# Reshaping a nanobody against a leucine-rich repeat surface

The surface covered by this nanobody was a row of strands and the loops beside them, a mix of aromatic, aliphatic and charged side chains. It belongs to a disease resistance R13L4/SHOC-2-like LRR domain-containing protein from the grasses (Poaceae).

Target sequence: MVTELYNLRYLDFSHTKVKQIPASFRKLVNLQVLDLRFSYVEELPLEVTMLTNLRHLHVSAVYEFQERSLNCFSATNIPGNICRLKNLQALQTVSANKDLVSQLGNLTLMRSLAIMKVRQSYIAELWSSLTKMPNLSRLFISAYDMDEILDLKMLKPLPNLKLF

Starting nanobody: QVQLQESGGGLVQAGGSLRLSCAASERIESLDAVGWFRQAPGREREFLAQILRVDDKTYYAESVKDRTTISRDNAKNTVYLEMNNLNADDTGIYFCAALKLDFDDVNPFFQYWGQGTQVTVSS

Co-folded model of the target and the binder:
Amino acid sequence: MVTELYNLRYLDFSHTKVKQIPASFRKLVNLQVLDLRFSYVEELPLEVTMLTNLRHLHVSAVYEFQERSLNCFSATNIPGNICRLKNLQALQTVSANKDLVSQLGNLTLMRSLAIMKVRQSYIAELWSSLTKMPNLSRLFISAYDMDEILDLKMLKPLPNLKLF
Amino acid sequence: QVQLQESGGGLVQAGGSLRLSCAASERIESLDAVGWFRQAPGREREFLAQILRVDDKTYYAESVKDRTTISRDNAKNTVYLEMNNLNADDTGIYFCAALKLDFDDVNPFFQYWGQGTQVTVSS
């Protein structure tokens, strides 16, 4: 039913029991904001990558709690080709993977990024992508787990970064 | 700014129970998460429990999960922490904490903290 509202620009399913995103979401071609924070969606489907007008993609999931991290929510898995959504200004909170990191530099309009489960093996590539985001002002990064050590010593400073 | 106020602390006998309350300056159903922590003398602040806005989903620290309950009462605008079978190690200051994310906020940690309420367990 929701997917028959072609003029929809803002969709807020935050704090809902939504677990599945239907394929018909590809029809929401005018959508600029999708908010799925604190939902049961663990992974975004490929159809979300067809929402070319998307500016803000806000996700987070409630499925597993890691007491030692003290995070109030879990990151959501997304396809790496989400980086084809070149109008994105906010992407949060997503799980890192090599496909995502390799394409992240395409999102040059990014202002706000939260990415969890980052591995040392691609931290330099991630950082290189972040340098392509001149307007990046809010950044959260966390390691893959408590045992993963991220070495940032040799990486370039990021201009204009504000931490909240 | 969310302001939080704990109540219900005080002296409790070993083997007894406590029930702490957390009131907020706004509706508790608008808070993304509410949690309870404690700090014993000379120790680091310790997570006890949290309750999420969605579906009242709860999480507990492993060390206390068998004797602890967090709950939300929207009519009373209050989040409760109940803990049974208390011992001396439960003595400390108990804090309520909350998360309320702004539209572009990226921080996953609790942002707002109460002043705390003292719980003392006597033998």
């Amino acid at each position: 039913m929701v997917t028959e509202l072609y003029n929809l620009r803002y969709l807020d399913f935050s704090h809902t029991k939504v677990k599945q995103i239907p394929a018909s979401f590809r029809k929401l071609v005018n959508l600029q904001v999708l908010d799925l924070r604190f939902s049961y969606v663990e992974e975004l489907p490929l159809e979300v990558t067809m929402l070319t007008n998307l500016r803000h993609l806000h996700v987070s999931a409630v499925y597993e709690f890691q007491e030692r991290s003290l995070n109030c929510f879990s990151a959501t898995n997304i396809p790496g080709n989400i980086c084809r959504l070149k109008n994105l200004q906010a992407l949060q909170t997503v799980s890192a993977n090599k496909d995502l990191v390799s394409q992240l530099g395409n999102l040059t309009l990014m202002r706000s990024l939260a990415i969890m489960k980052v591995r040392q093996s691609y931290i330099a590539e991630l950082w290189s992508s972040l340098t392509k985001m001149p307007n990046l002002s809010r950044l959260f990064i966390s390691a893959y787990d408590m045992d993963e050590i991220l070495d940032l010593k040799m990486l370039k400073p990021l201009p204009n970064l504000k931490l909240f | 700014q969310v302001q939080l106020q704990e109540s219900g602390g005080g002296l409790v006998q070993a083997g007894g129970s406590l029930r702490l309350s957390c009131a907020a300056s706004e509706r508790i159903e608008s808070l993304d998460a509410v949690g309870w922590f404690r700090q014993a003398p000379g120790r680091e602040r310790e997570f006890l429990a949290q309750i999420l806005r969605v579906d009242d989903k709860t999480y507990y620290a492993e060390s206390v999960k068998d004797r602890t309950t967090i709950s939300r009462d929207n009519a009373k605008n209050t989040v409760y922490l109940e803990m049974n079978n208390l011992n001396a190690d439960d003595t400390g200051i108990y804090f309520c904490a909350a998360l309320k994310l702004d539209f572009d906020d990226v921080n996953p940690f609790f942002q707002y903290w109460g002043q705390g309420t003292q719980v003392t367990v006597s033998s």

Residues are numbered sequentially along each chain, without an antibody numbering scheme. The structures, and every verdict on whether binding rose, fell or held steady, came from computation rather than experiment.

At the start, the nanobody's CDR3 stretched across the target's strands to the loop around Cys72, while CDR2 met target His15, Lys17, Val62 and Phe65. Each round was compared with the working design, the best one so far.

## Round 1: F109W

With F109W in CDR3, the nanobody was predicted to bind better. Phe109 had rested against target Leu70 and Phe140. Tryptophan kept Phe140 and traded Leu70 for Asn71, with which it also formed a hydrogen bond. An indole offers both a broad ring and a hydrogen-bond donor, which probably suited this partly polar spot. Nearby, binder Asp105 gained a backbone hydrogen bond to target Gln92. Trp109 joined the working design.

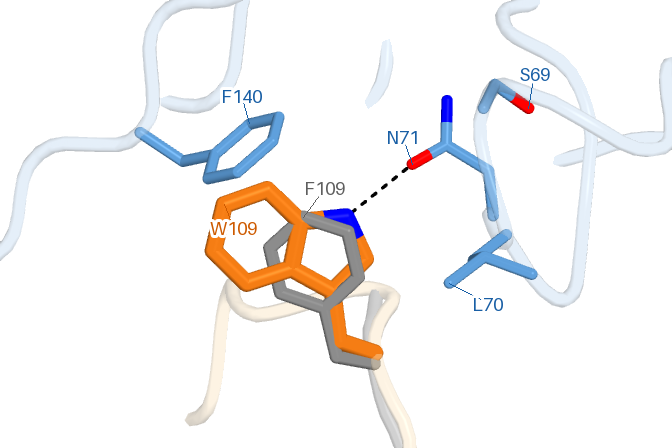
F109W beside target Leu70, Asn71 and Phe140, with the old side chain gray, the new one orange and target residues blue. Only one of the repeated predictions is pictured each time, with dashes for its possible hydrogen bonds; the discussion ignores those that don't recur across predictions.

## Round 2: D105Y

D105Y, also in CDR3, lowered predicted affinity. Aspartate had made that backbone hydrogen bond to target Gln92, whereas tyrosine only grazed the residue. The ring may have been awkward to accommodate, and Asp105 stayed.

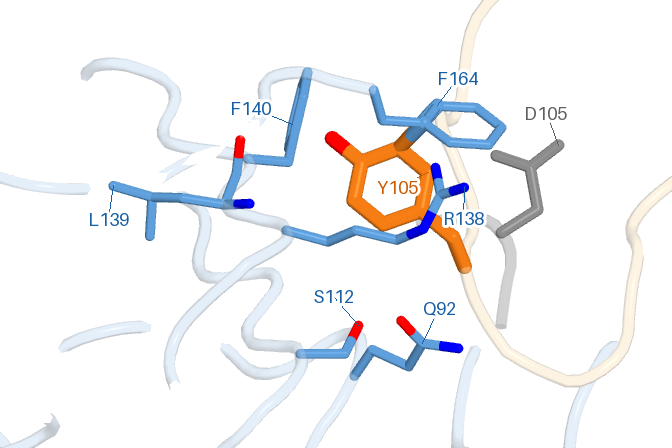
D105Y with target Gln92, Arg138 and Phe140.

## Round 3: I28V

Predicted affinity was essentially unchanged by I28V in CDR1, and it was not adopted. Neither side chain had a lasting contact with the target. Binder Asp32 and Lys57 lost their packing against target His15 and Val62, respectively, so those losses alone seem a poor explanation for a setback.

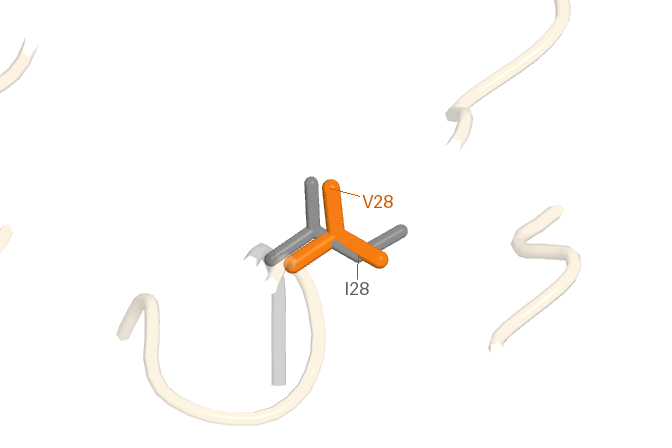
I28V, with no target residue near enough to draw.

## Round 4: R53D

The CDR2 replacement R53D was predicted to bind more weakly. Arg53 had lain against target His15, which the much shorter aspartate hardly reached. Lost reach, reversed charge or both could have been responsible, and arginine was retained.

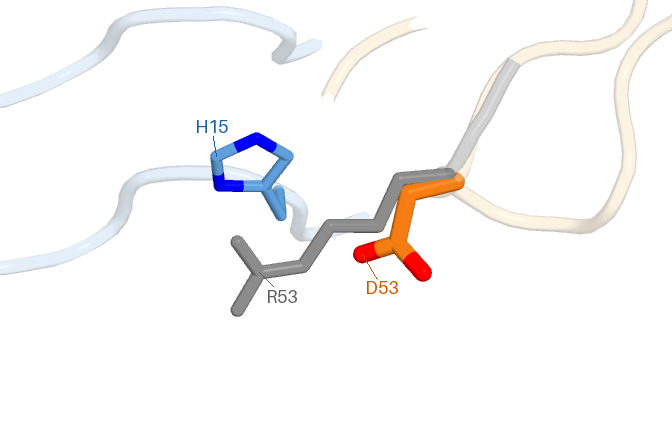
R53D next to target His15.

## Round 5: R53E

R53E gave a much lower predicted affinity and was dropped. Glutamate is longer than aspartate, yet it too only brushed target His15. Extra length evidently did not help an acidic side chain stand in for arginine.

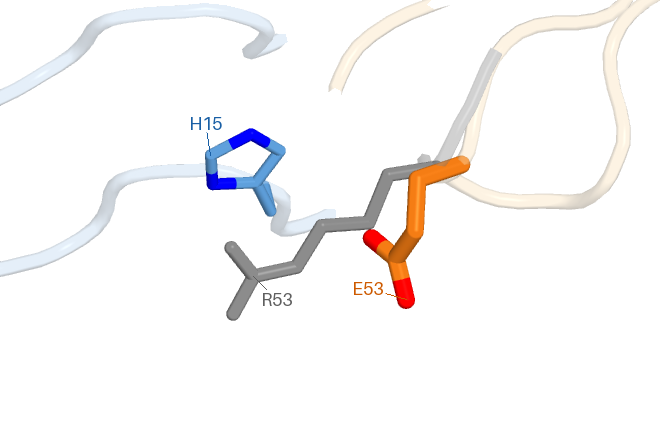
R53E next to target His15.

## Round 6: P108F

With P108F in CDR3, the design was predicted to bind far worse. Proline had nestled among target Asn71, Phe73, Met116 and Phe140, with a main-chain hydrogen bond to Cys72. Phenylalanine kept the bond and both aromatic neighbors but lost Asn71 and Met116. The compact ring probably fitted better, so Pro108 remained.

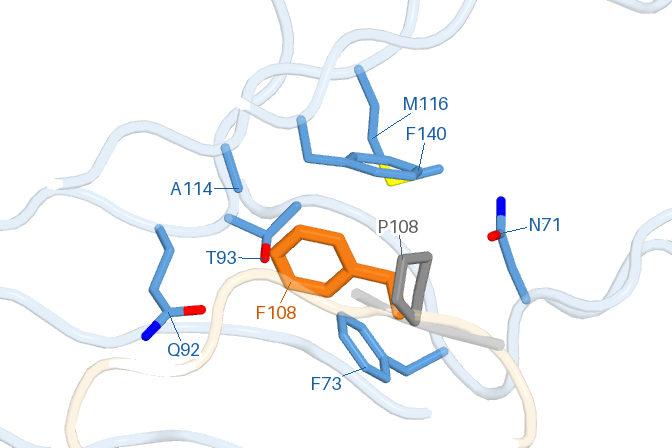
P108F among target Asn71, Phe73, Met116 and Phe140.

## Round 7: D105L

D105L was predicted to bind worse and was set aside. Unlike tyrosine, leucine preserved the backbone hydrogen bond to target Gln92, so that bond was not the whole story. Neighboring contacts shifted, with binder Val106 leaving target Gln92. Aspartate's small size or polarity may have helped the loop settle.

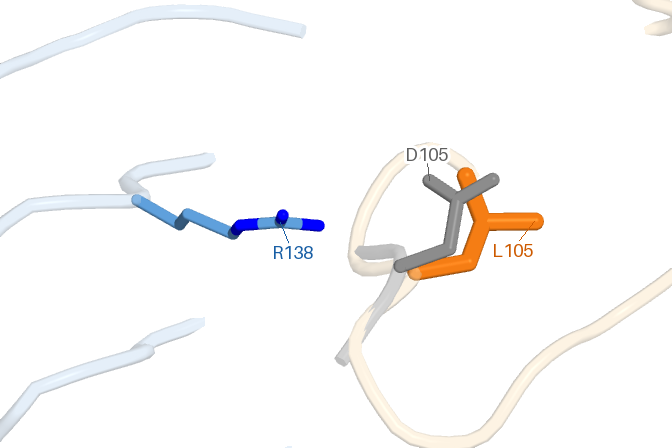
D105L near target Arg138.

## Round 8: F103Y and V106P

Together, the CDR3 replacements F103Y and V106P lowered predicted affinity sharply. Tyr103 kept phenylalanine's contacts with target Val33, His56 and His58 and added hydrogen bonds, while Pro106 matched valine's with Gln92, Ala114, Arg138 and Phe140. Between them, binder Asp105 lost its bond to Gln92. The loop may have been strained, but neither replacement could be blamed individually, and both were discarded.

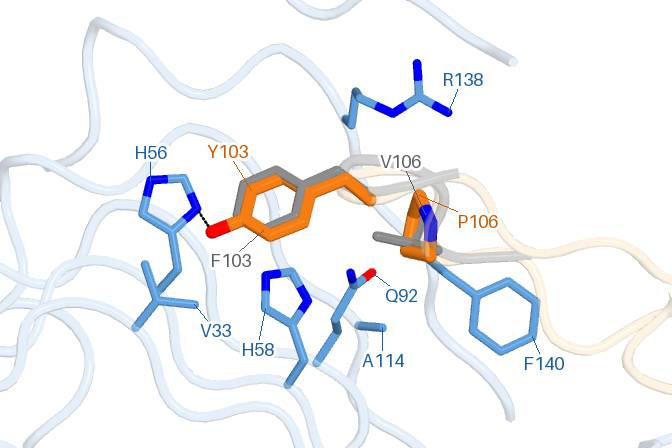
F103Y and V106P with target Val33, His56, His58, Gln92 and Phe140.

## Round 9: N107Q and P108V

Pairing N107Q with P108V in CDR3 produced a design predicted to bind more weakly. Position 107 hardly engaged the target with either side chain. Valine retained most of proline's contacts but missed target Met116, a plausible cost that the pairing left unproven. Neither was kept.

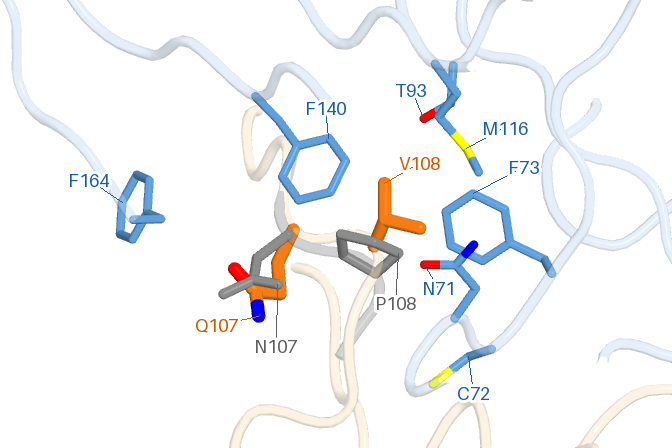
N107Q and P108V near target Asn71, Phe73, Met116 and Phe140.

## Round 10: P108G

Predicted affinity was far lower with P108G. Proline's snug packing and its bond to target Cys72 gave way to glancing contacts. Glycine has no side chain to fill the space and leaves the backbone much freer, and both probably mattered. Proline stayed.

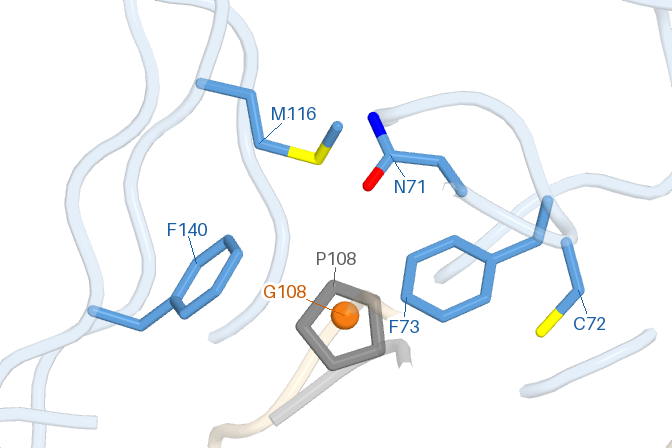
P108G with target Asn71, Cys72, Phe73, Met116 and Phe140.

## Round 11: V106I and P108I

The design carrying V106I and P108I was predicted to bind worse. Ile106 added target Leu139 to valine's partners, and Ile108 reproduced all of proline's, so the local contacts did not explain the result. Losing proline's backbone restraint was one possibility, crowding at 106 another. The pair was rejected.

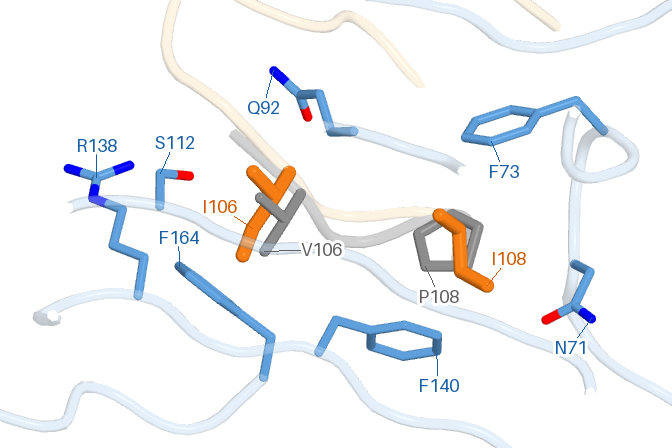
V106I and P108I with target Asn71, Phe73, Gln92, Arg138 and Phe140.

## Round 12: R53L

R53L was predicted to bind far more weakly and was not retained. The modelled placement was too uncertain to say what replaced arginine's contact with target His15. Since leucine is neutral, negative charge could not account for every setback here; arginine's length or positive charge may itself have been valuable.

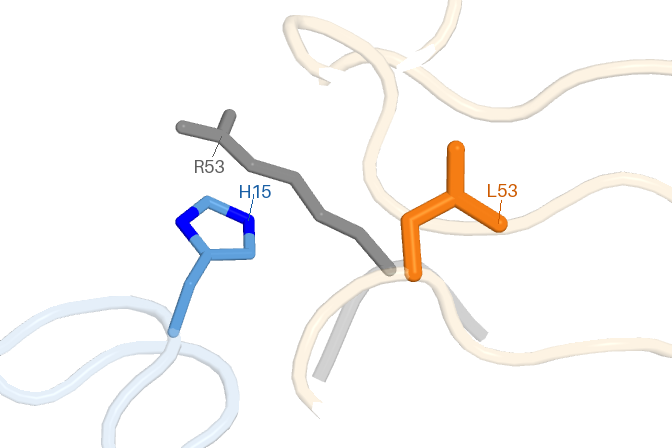
R53L and target His15.

## Round 13: V54H and V106I

Combining V54H in CDR2 with V106I gave much lower predicted affinity. Val54 had touched target His15, Thr16 and Val62, but histidine kept only His15. Ile106 again reached target Leu139. The thinner CDR2 packing was a reasonable suspect, although V106I was never tested alone. Both valines remained.

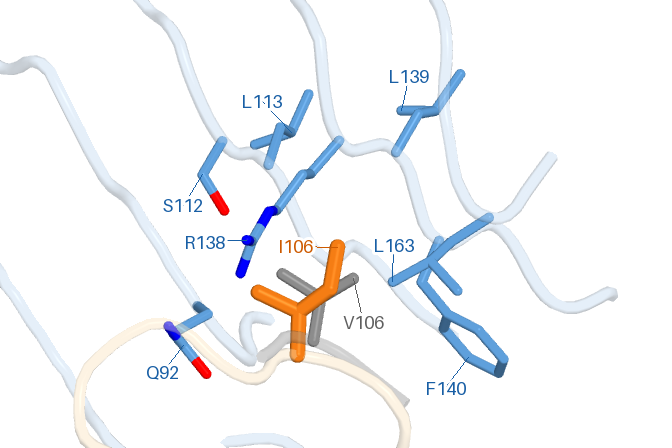
V106I with target Gln92, Arg138, Leu139 and Phe140.

## Round 14: L101Q

After L101Q in CDR3, the nanobody was predicted to bind more tightly. Leucine had touched target Phe38 and Phe73, and glutamine held only Phe73, so the contacts offered no clear reason. A polar amide may have been more comfortable near target Arg37. Gln101 entered the working design.

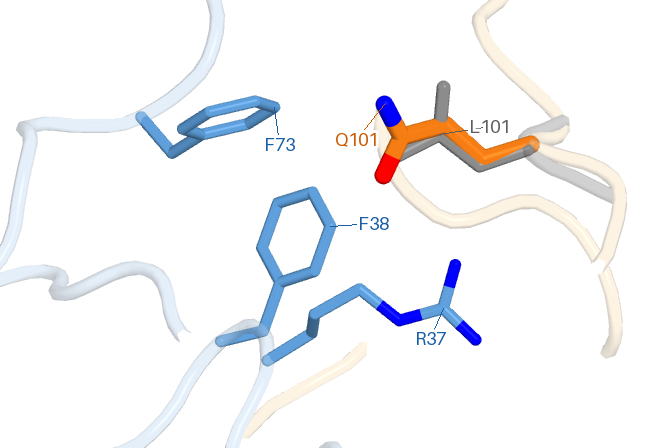
L101Q beside target Arg37, Phe38 and Phe73.

## Round 15: D102N

D102N in CDR3 left predicted affinity about the same. Both residues made a backbone hydrogen bond to target Arg37, suggesting that the negative charge mattered little here. The working design kept Asp102.

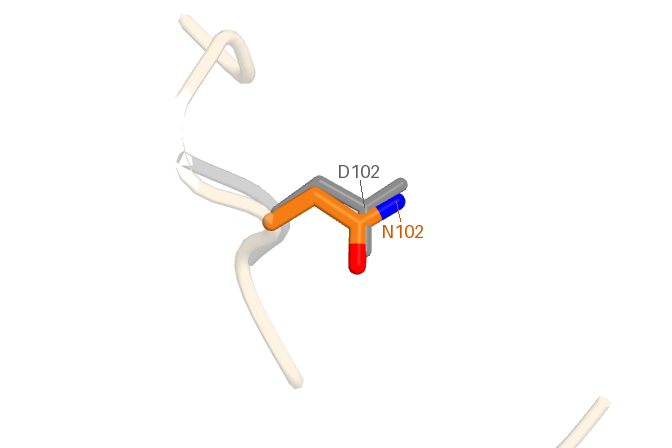
D102N, with no target residue close enough to be shown.

## Round 16: P108N

The P108N variant was predicted to bind much worse. Asparagine preserved the bond to target Cys72 and added one to Thr93, but like phenylalanine it gave up Asn71 and Met116. A new polar contact apparently could not repay the loss of proline's fit and rigidity, so the replacement was dropped.

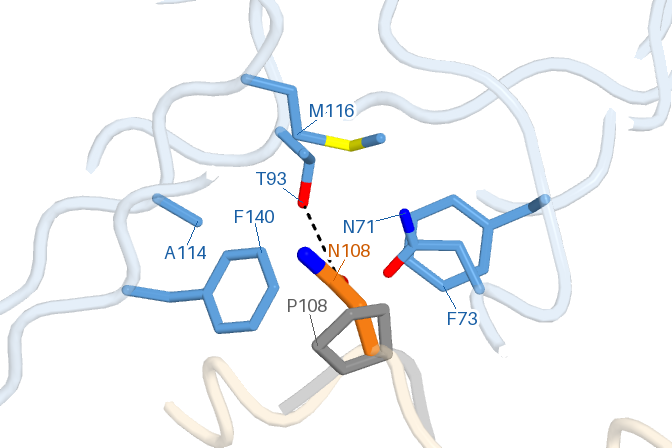
P108N among target Asn71, Phe73, Thr93, Met116 and Phe140.

## Round 17: D105F

With D105F, predicted affinity fell steeply. The ring found target Arg138, Leu139, Phe140 and Phe164, but the backbone bond to Gln92 disappeared. Binder Gln101 also slipped off target Phe73, and binder Phe103 lost its packing against His58. The new contacts may have come at the expense of the loop's overall seating. Asp105 stayed.

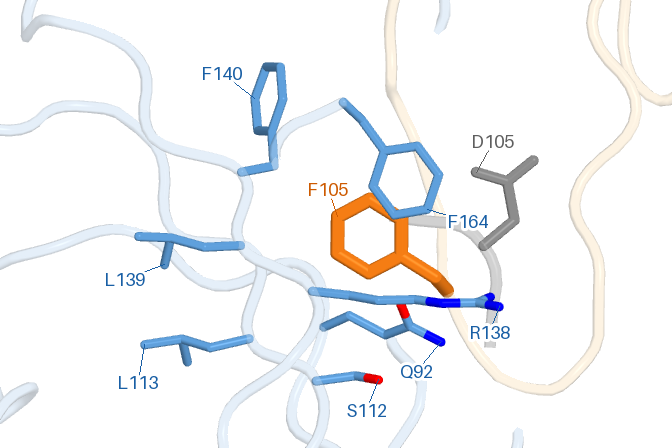
D105F with target Gln92, Arg138, Leu139, Phe140 and Phe164.

## Round 18: K57L and Y59R

K57L and Y59R together, both in CDR2, were predicted to bind better. Leucine, like lysine, lay against target Val62, a natural partner for a nonpolar side chain. Arginine kept tyrosine's contact with target Phe65 and its hydrogen bond to the Val62 backbone, and also bonded to the backbones of Glu64 and Cys72. Its several donors probably suited the loop's carbonyls, though the credit belonged to the pair. Both were carried forward.

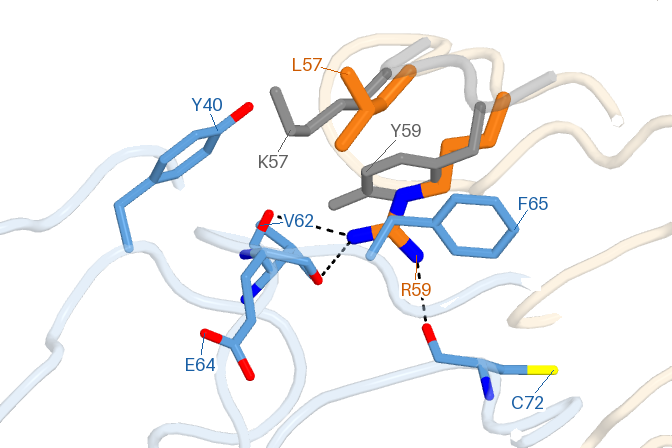
K57L and Y59R with target Val62, Glu64, Phe65 and Cys72.

## What this target wants from a binder

The best design overall carried K57L, Y59R, L101Q and F109W. It was predicted to bind far better than the starting nanobody, with a confidently modelled interface.

Final nanobody: QVQLQESGGGLVQAGGSLRLSCAASERIESLDAVGWFRQAPGREREFLAQILRVDDLTRYAESVKDRTTISRDNAKNTVYLEMNNLNADDTGIYFCAALKQDFDDVNPWFQYWGQGTQVTVSS

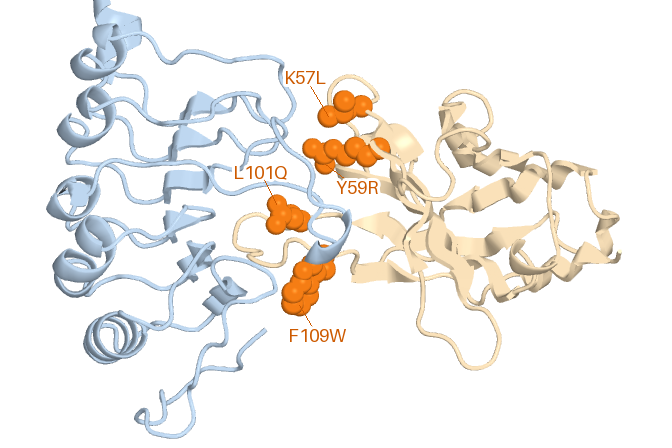
The final complex, with the target pale blue, the binder pale orange and side chains that differ from the start as orange spheres.

In CDR3, the predictions favored compact, rigid Pro108 among target Asn71, Phe73, Met116 and Phe140, next to Trp109, which combined packing with a hydrogen bond. They also favored small, polar Asp105 and glutamine over leucine at 101. Binder Phe103 and Val106 covered the strands and were changed only in pairs, without predicted benefit.

In CDR2, the predictions favored long, positive Arg53 at target His15, and nonpolar Leu57 together with the hydrogen-bond donor Arg59 along the Val62 loop. Small Val54 bridged target His15 and Val62, while binder Asp55 held a salt bridge to target Lys17.

The changes to avoid, on these predictions, were replacing Pro108, putting an acid or leucine at 53, and placing bulky hydrophobic side chains at 105. Extra contacts alone were an unreliable guide, since several designs gained them and were still predicted to bind worse.